The target was a MaoC-like domain-containing protein from the Terrabacteria group.

Target sequence: MIRNMNIGDSRSYERTISKADVLAFGTLTKDMNKAHFDEAYTQTTIFKKPIIHGMLLGSLFSKVFGLDYPGEGTIYCSQSLKFLKPAYPDEPLTVKVTVKDIILDKNRVIFTTEIFNKQEELILTGEAMLMPRKES

Starting nanobody, numbered sequentially along the chain: QVQLVESGGALVQPGGSLRLSCAASGFTFSDYRNSWYRQAPGKEREWVAAISSGEGITSYEDSVKGRFTISRDDARNTVYLQMNSLKPEDTAVYYCARVDFTPGLVEKYWGQGTQVTVSS

Computed backbone of the complex, before any changes:
């Protein structure tokens, strides 16, 4: 598992978050802030339209780590997030994770985690620490 | 060497159509997202459309959605932009780009551009 990983290895995928997805997230978390749902309100703000919850965007890395790379059995240890630009429902996003560092003796991998909008601008950046399933 | 060469730009009347082509070489074309940008006189270069590698997911700037179609032919290392219902505001130099998402920045490899002029 970890011995087959190299610094600079990456995985990416595209994801579109719908307005229904935002509603489901807001309902689940009780985060019904007007910034995510109210068109009239958001037209008065710098966003001009309802925006996706920052933490919903951050959740998009978990699928990659648990299902693809490193894959099943991976434990998600930590995640930092920096929100740089708003993201809007119904527009495709590029989610990318890149191996930044490998701490072999502790079975830890550090990834750079990034999201880009359809205009190819960086909208979210951060780092994740993962514990891959041990080799046997 | 990464090379991108645009062609197909022309003078057309409003309501007309054009098909732009971008021939790529010097890299594994099928591995990369490709985008079209445009730059009108006195304005900044702006994103127009993109097509992902793999599934070929397309996206468009709002003002061109429904009028422009991006496509790719991985066997010929070529990306296309079909432009229909052209308007004077579509007048610009159109650039093809390979987009590299690198940690901390986005790198773009540009072609030379092709001029599209829509006269009114």
């Amino acid at each position: 598992m970890i011995r087959n990983m190299n610094i600079g290895d990456s995985r990416s995928y595209e994801r579109t978050i719908s307005k229904a997805d935002v509603l489901a997230f807001g309902t689940l978390t009780k985060d019904m802030n007007k910034a995510h749902f109210d068109e009239a309100y958001t037209q008065t703000t710098i966003f001009k339209k309802p925006i996706i919850h920052g933490m919903l965007l951050g959740s998009l890395f978990s699928k990659v780590f648990g299902l693809d790379y490193p894959g099943e059995g991976t434990i998600y240890c930590s995640q930092s997030l920096k929100f740089l630009k708003p993201a809007y429902p119904d527009e495709p996003l590029t989610v990318k994770v890149t191996v930044k560092d490998i701490i072999l003796d502790k079975n830890r991998v550090i990834f750079t985690t990034e999201i880009f909008n359809k205009q190819e601008e960086l909208i979210l950046t951060g780092e994740a620490m993962l514990m891959p399933r041990k080799e046997s | 060497q990464v090379q991108l060469v645009e062609s197909g730009g022309a003078l057309v009347q409003p309501g007309g159509s054009l098909r732009l082509s971008c021939a790529a070489s010097g890299f594994t074309f099928s591995d990369y997202r490709n985008s079209w940008y445009r730059q009108a006189p006195g304005k900044e270069r702006e994103w127009v459309a993109a097509i992902s590698s793999g599934e070929g997911i397309t996206s468009y700037e709002d003002s061109v959605k429904g009028r422009f179609t991006i496509s790719r032919d991985d066997a010929r290392n070529t990306v296309y932009l079909q432009m229909n219902s052209l308007k004077p505001e579509d007048t610009a130099v159109y650039y093809c780009a390979r987009v590299d998402f690198t940690p901390g920045l986005v790198e773009k490899y540009w072609g030379q551009g092709t001029q599209v002029t829509v006269s009114s």

All structures and outcomes here were predicted by computation, and none was measured.

## Phe101Gly and Pro103Thr

The first mutant carried Phe101Gly and Pro103Thr in the binder's CDR3. Phe101 had rested against target Thr94, Phe116 and Glu120, with a backbone hydrogen bond to Lys96, while Pro103 lay against target Thr98. The pair came out far behind the starting design in the prediction. No reliable binding arrangement emerged. Lost aromatic packing and a more flexible loop were both plausible causes, but this mutant could not separate the replacements.

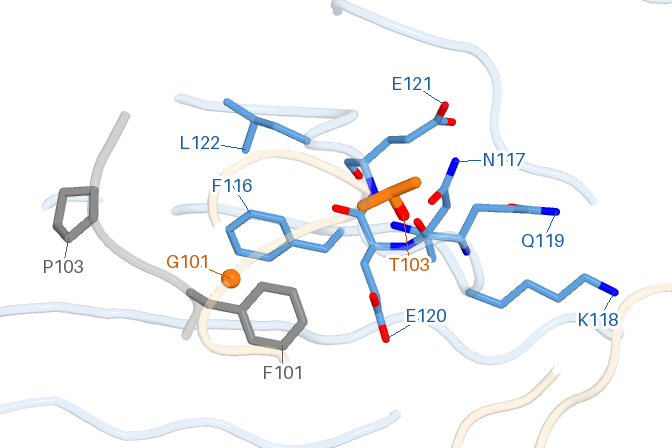
Phe101Gly and Pro103Thr laid onto the earlier pose, with old side chains gray, new ones orange and target residues Phe116 to Leu122 blue. The close-ups each come from a single predicted structure, whose polar contacts are dashed; some don't hold up in repeat predictions, and the text doesn't count them.

## Phe101Leu

Phe101Leu put an aliphatic side chain in place of the ring that met target Thr94, Phe116 and Glu120. Predicted affinity was far lower than for the starting design. The binder could not be placed with confidence, suggesting that hydrophobicity alone was insufficient and that the broad, flat ring mattered.

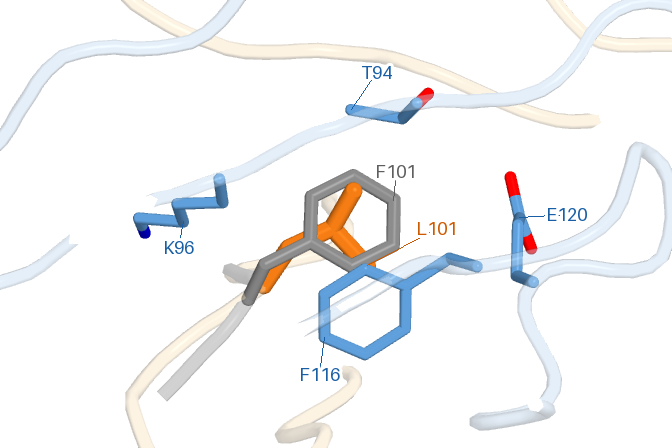
Phe101Leu beside target Thr94, Lys96, Phe116 and Glu120.

## Pro103Arg

Pro103Arg introduced a long, charged side chain where proline had touched Thr98 on a target strand. It was predicted to destabilize the complex relative to the starting design. The arginine's contacts remained uncertain. Proline restricts the backbone and may have helped hold CDR3 in shape against the strand.

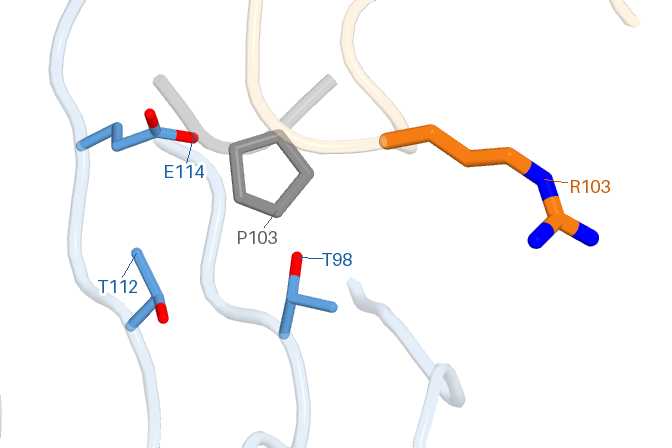
Pro103Arg superimposed on the earlier pose, near target Thr98, Thr112 and Glu114.

## Val106Ala

Val106Ala shortened a CDR3 side chain that lay against target Phe116 and Glu120. The mutant came out far ahead in the prediction and became the running best. Alanine kept both partners, and binder Lys108, already touching Glu120, formed a salt bridge with it in this design. The branched valine may have crowded a spot where a methyl group let the loop settle more comfortably.

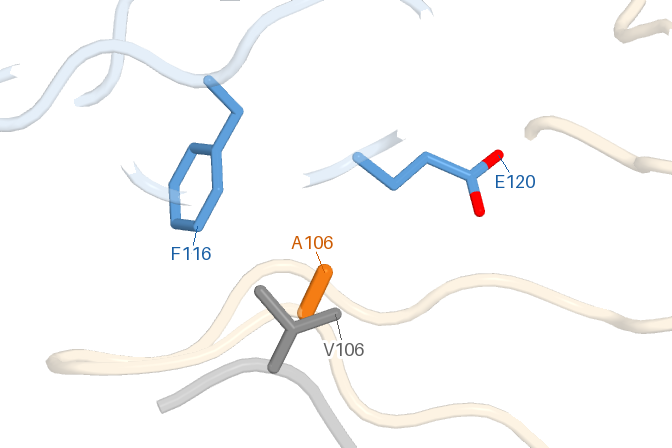
Val106Ala with target Phe116 and Glu120.

## Arg33Leu

Arg33Leu replaced a CDR1 arginine that formed salt bridges with target Glu14 and Glu120 and a hydrogen bond to the backbone of Lys118. Against the running best, predicted affinity was much lower. The model gave no dependable placement. Leucine could supply neither charge nor side-chain hydrogen bonds, which probably left this acidic patch poorly matched.

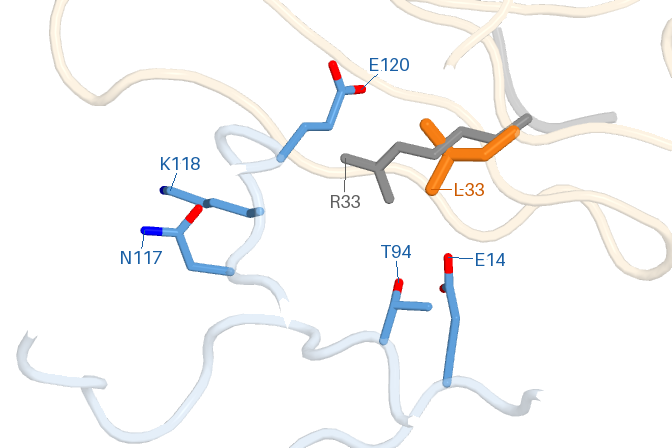
Arg33Leu overlaid on the earlier pose, among target Glu14, Thr94, Asn117, Lys118 and Glu120.

## Phe101Trp

Phe101Trp enlarged the binder ring seated against target Thr94, Phe116 and Glu120. This replacement was predicted to destabilize the complex greatly. Tryptophan retained those contacts and the backbone hydrogen bond to Lys96, and also leaned against that lysine, but binder Pro103 lost its contact with target Thr98. The larger ring may have displaced the neighboring part of the loop, so that a local gain came at a cost elsewhere.

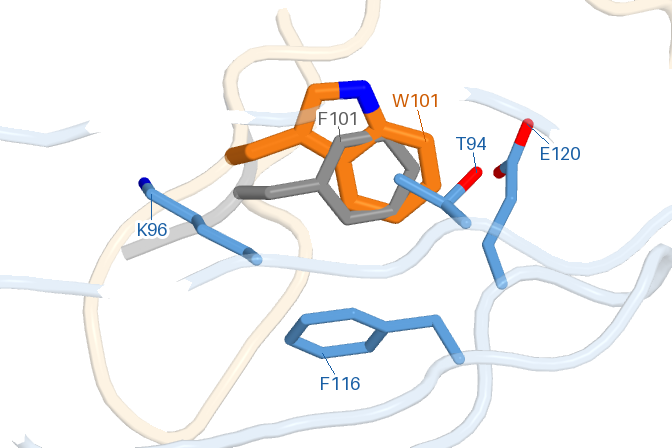
Phe101Trp among target Thr94, Lys96, Phe116 and Glu120.

## Arg33Gly and Lys108Glu

This mutant combined Arg33Gly in CDR1 with Lys108Glu in CDR3. Both original residues had formed salt bridges with target Glu120, and Arg33 also reached Glu14 and the Lys118 backbone. The prediction put the mutant far behind the running best, with no trustworthy binding geometry. Removing positive charges and adding a negative one near Glu120 probably turned attraction into repulsion, although each replacement's share was unknown.

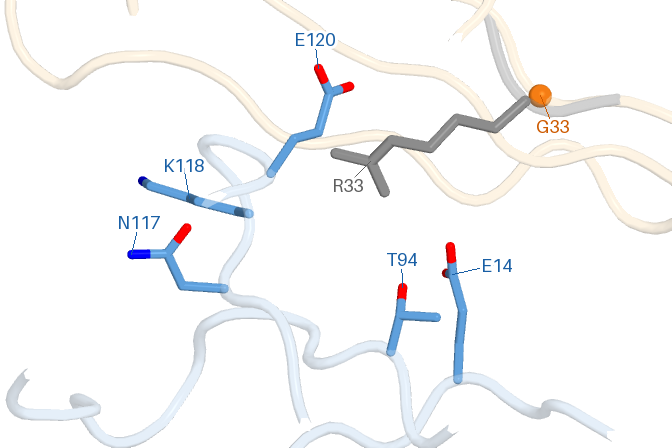
Arg33Gly laid onto the earlier pose, with target Glu14, Thr94, Asn117, Lys118 and Glu120.

## Thr58Ala and Ala106Val

Thr58Ala changed a CDR2 residue with no lasting target contact, while Ala106Val restored valine where alanine had met target Phe116 and Glu120. Predicted affinity was far lower than for the running best, and the new contacts could not be established. The earlier comparison of valine and alanine made position 106 the likely cause, though a contribution from Thr58Ala could not be excluded.

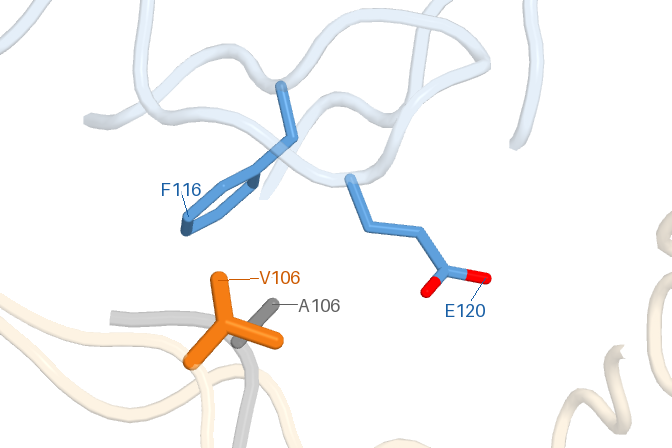
Ala106Val next to target Phe116 and Glu120.

## Phe101Leu in the Ala106 background

Phe101Leu was next made in the binder carrying Ala106, where the ring still touched target Thr94, Phe116 and Glu120. It came out far behind in the prediction. As before, no convincing arrangement was found, so the smaller residue at 106 apparently did not relieve the need for phenylalanine.

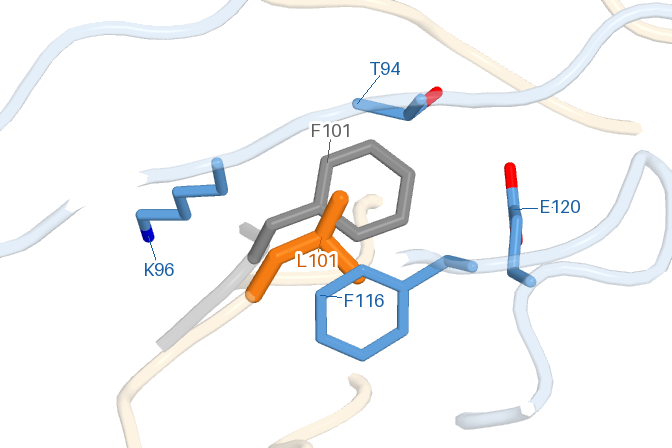
Phe101Leu with target Thr94, Lys96, Phe116 and Glu120.

## Thr102Ile

Thr102Ile changed a CDR3 residue that only grazed target Lys96, Glu114 and Phe116. The replacement was predicted to stabilize the complex and joined Ala106 in the running best. Isoleucine made only marginal contact with Glu114 and Phe116, so the contacts did not explain the gain. A more hydrophobic side chain may have favored the bound shape of the loop.

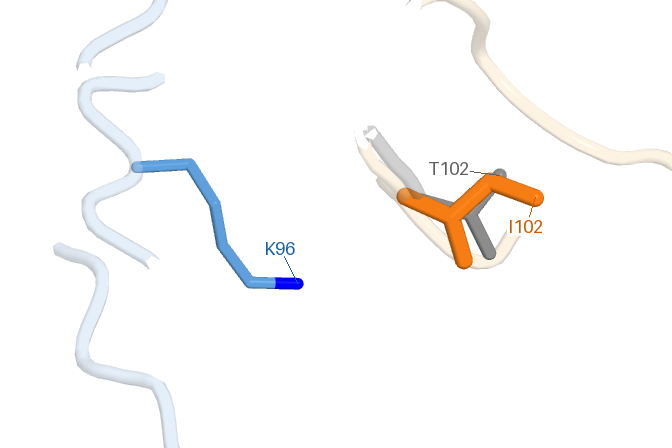
Thr102Ile near target Lys96.

## Val99Asn

Val99Asn placed a polar amide where a CDR3 valine had rested against target Glu120. A large destabilization of the complex was predicted, and the binder's position became uncertain. Although asparagine can donate hydrogen bonds to glutamate, it may have lacked the geometry to repay the cost of shedding water, while giving up valine's nonpolar packing.

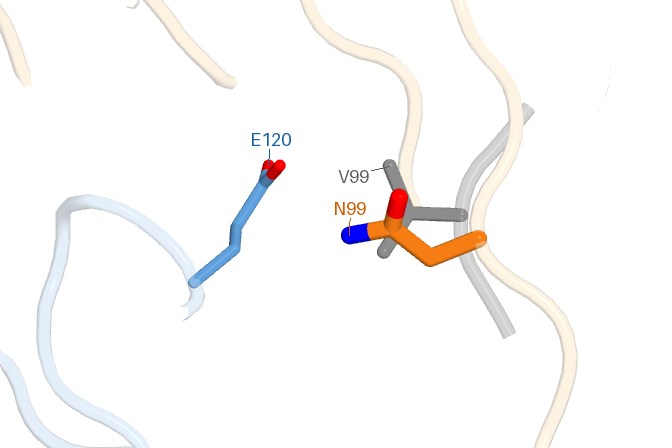
Val99Asn superimposed on the earlier pose, beside target Glu120.

## Leu105Val and Glu107Lys

Leu105Val and Glu107Lys were made together in CDR3. Leu105 had only brushed target Phe116, and Glu107 had no persistent target partner. Predicted affinity was higher, and both replacements were carried into the running best. Val105 still only skimmed Phe116, and Lys107 found no regular partner, leaving the gain unexplained by contacts. The charge reversal might have suited the acidic site from a distance, but neither replacement was tested alone.

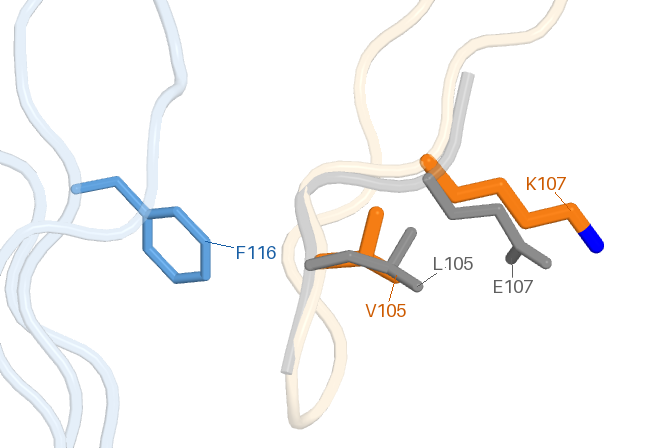
Leu105Val and Glu107Lys with target Phe116.

## Phe29Ile

Phe29Ile altered a CDR1 residue that made no consistent contact with the target. The mutant came out about level in the prediction and was not retained. Isoleucine also stayed off the interface, and the exchange of hydrophobic residues apparently left the binding surface undisturbed.

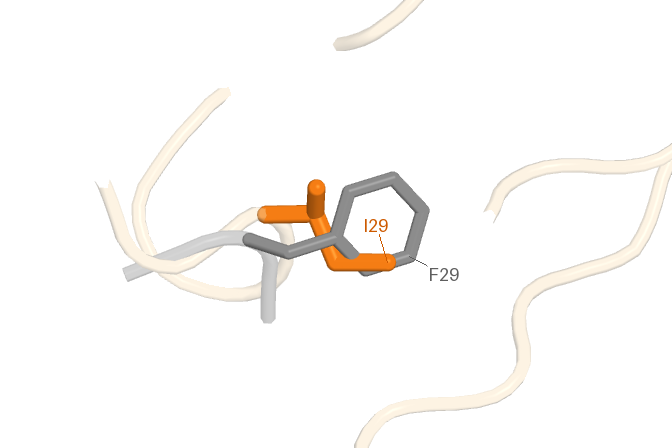
Phe29Ile, with no target residue close enough to be drawn.

## Gly56Asn

Gly56Asn added a side chain at a CDR2 position that had no regular target partner. Predicted affinity was essentially unchanged, and the running best kept glycine. Asparagine did not engage the target either, which probably explained the tolerance.

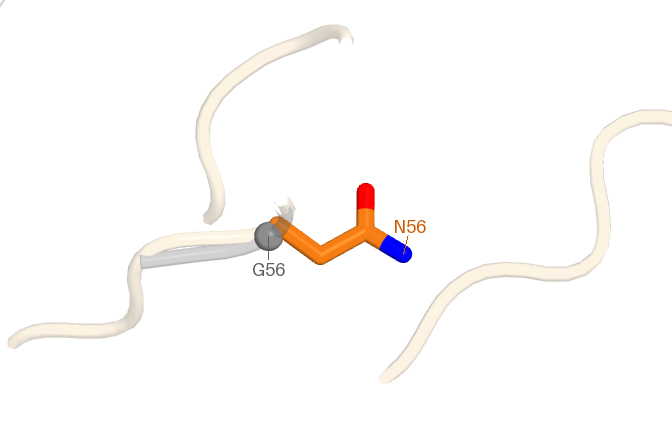
Gly56Asn, with no target residue near enough to show.

## Ser35Lys

Ser35Lys replaced a small CDR1 residue that formed a hydrogen bond with target Glu120. The mutant fell far behind the running best in the prediction and could not be reliably positioned. Lysine offered a complementary charge, but it was probably too long for a site where serine already reached the carboxylate.

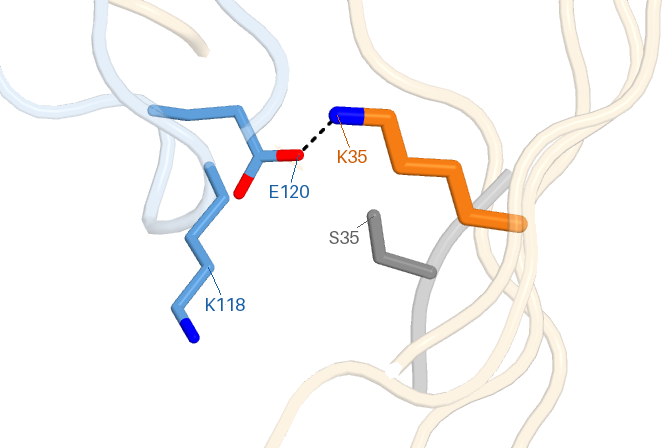
Ser35Lys overlaid on the earlier pose, near target Lys118 and Glu120.

## What the predictions favored

The best design overall carried Thr102Ile, Leu105Val, Val106Ala and Glu107Lys. It came out far ahead of the starting design in the prediction, with a confidently modelled interface.

Final sequence: QVQLVESGGALVQPGGSLRLSCAASGFTFSDYRNSWYRQAPGKEREWVAAISSGEGITSYEDSVKGRFTISRDDARNTVYLQMNSLKPEDTAVYYCARVDFIPGVAKKYWGQGTQVTVSS

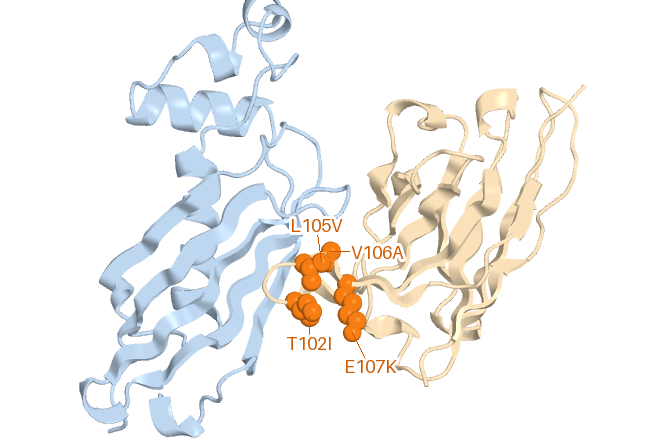
The whole final complex, with the target pale blue, the binder pale orange and side chains that differ from the start as orange spheres.

The predictions favored a binder that surrounded target Glu120 with well-fitted partners. Binder Arg33 and Lys108 supplied positive charge, Ser35 and Tyr37 supplied hydrogen bonds, and Val99, Phe101 and Ala106 supplied nonpolar packing. CDR3 also lay along the target strands, with Pro103 against Thr98 and backbone hydrogen bonds from Phe101 to Lys96 and from Gly104 to Glu114. Binder Trp47, Ser59, Tyr60 and Asp62 held target Lys118, although no mutant tested them.

Size appeared to matter as much as chemical class. The preferred residues were phenylalanine at 101 over either leucine or tryptophan, alanine at 106 over valine, and serine at 35 over lysine. The predictions disfavored mutants that stripped positive charge from around Glu120, put a polar amide at 99 or gave up proline at 103. They favored keeping that core intact, with a small side chain at 106, and refining the adjacent CDR3 positions that made little direct contact with the target.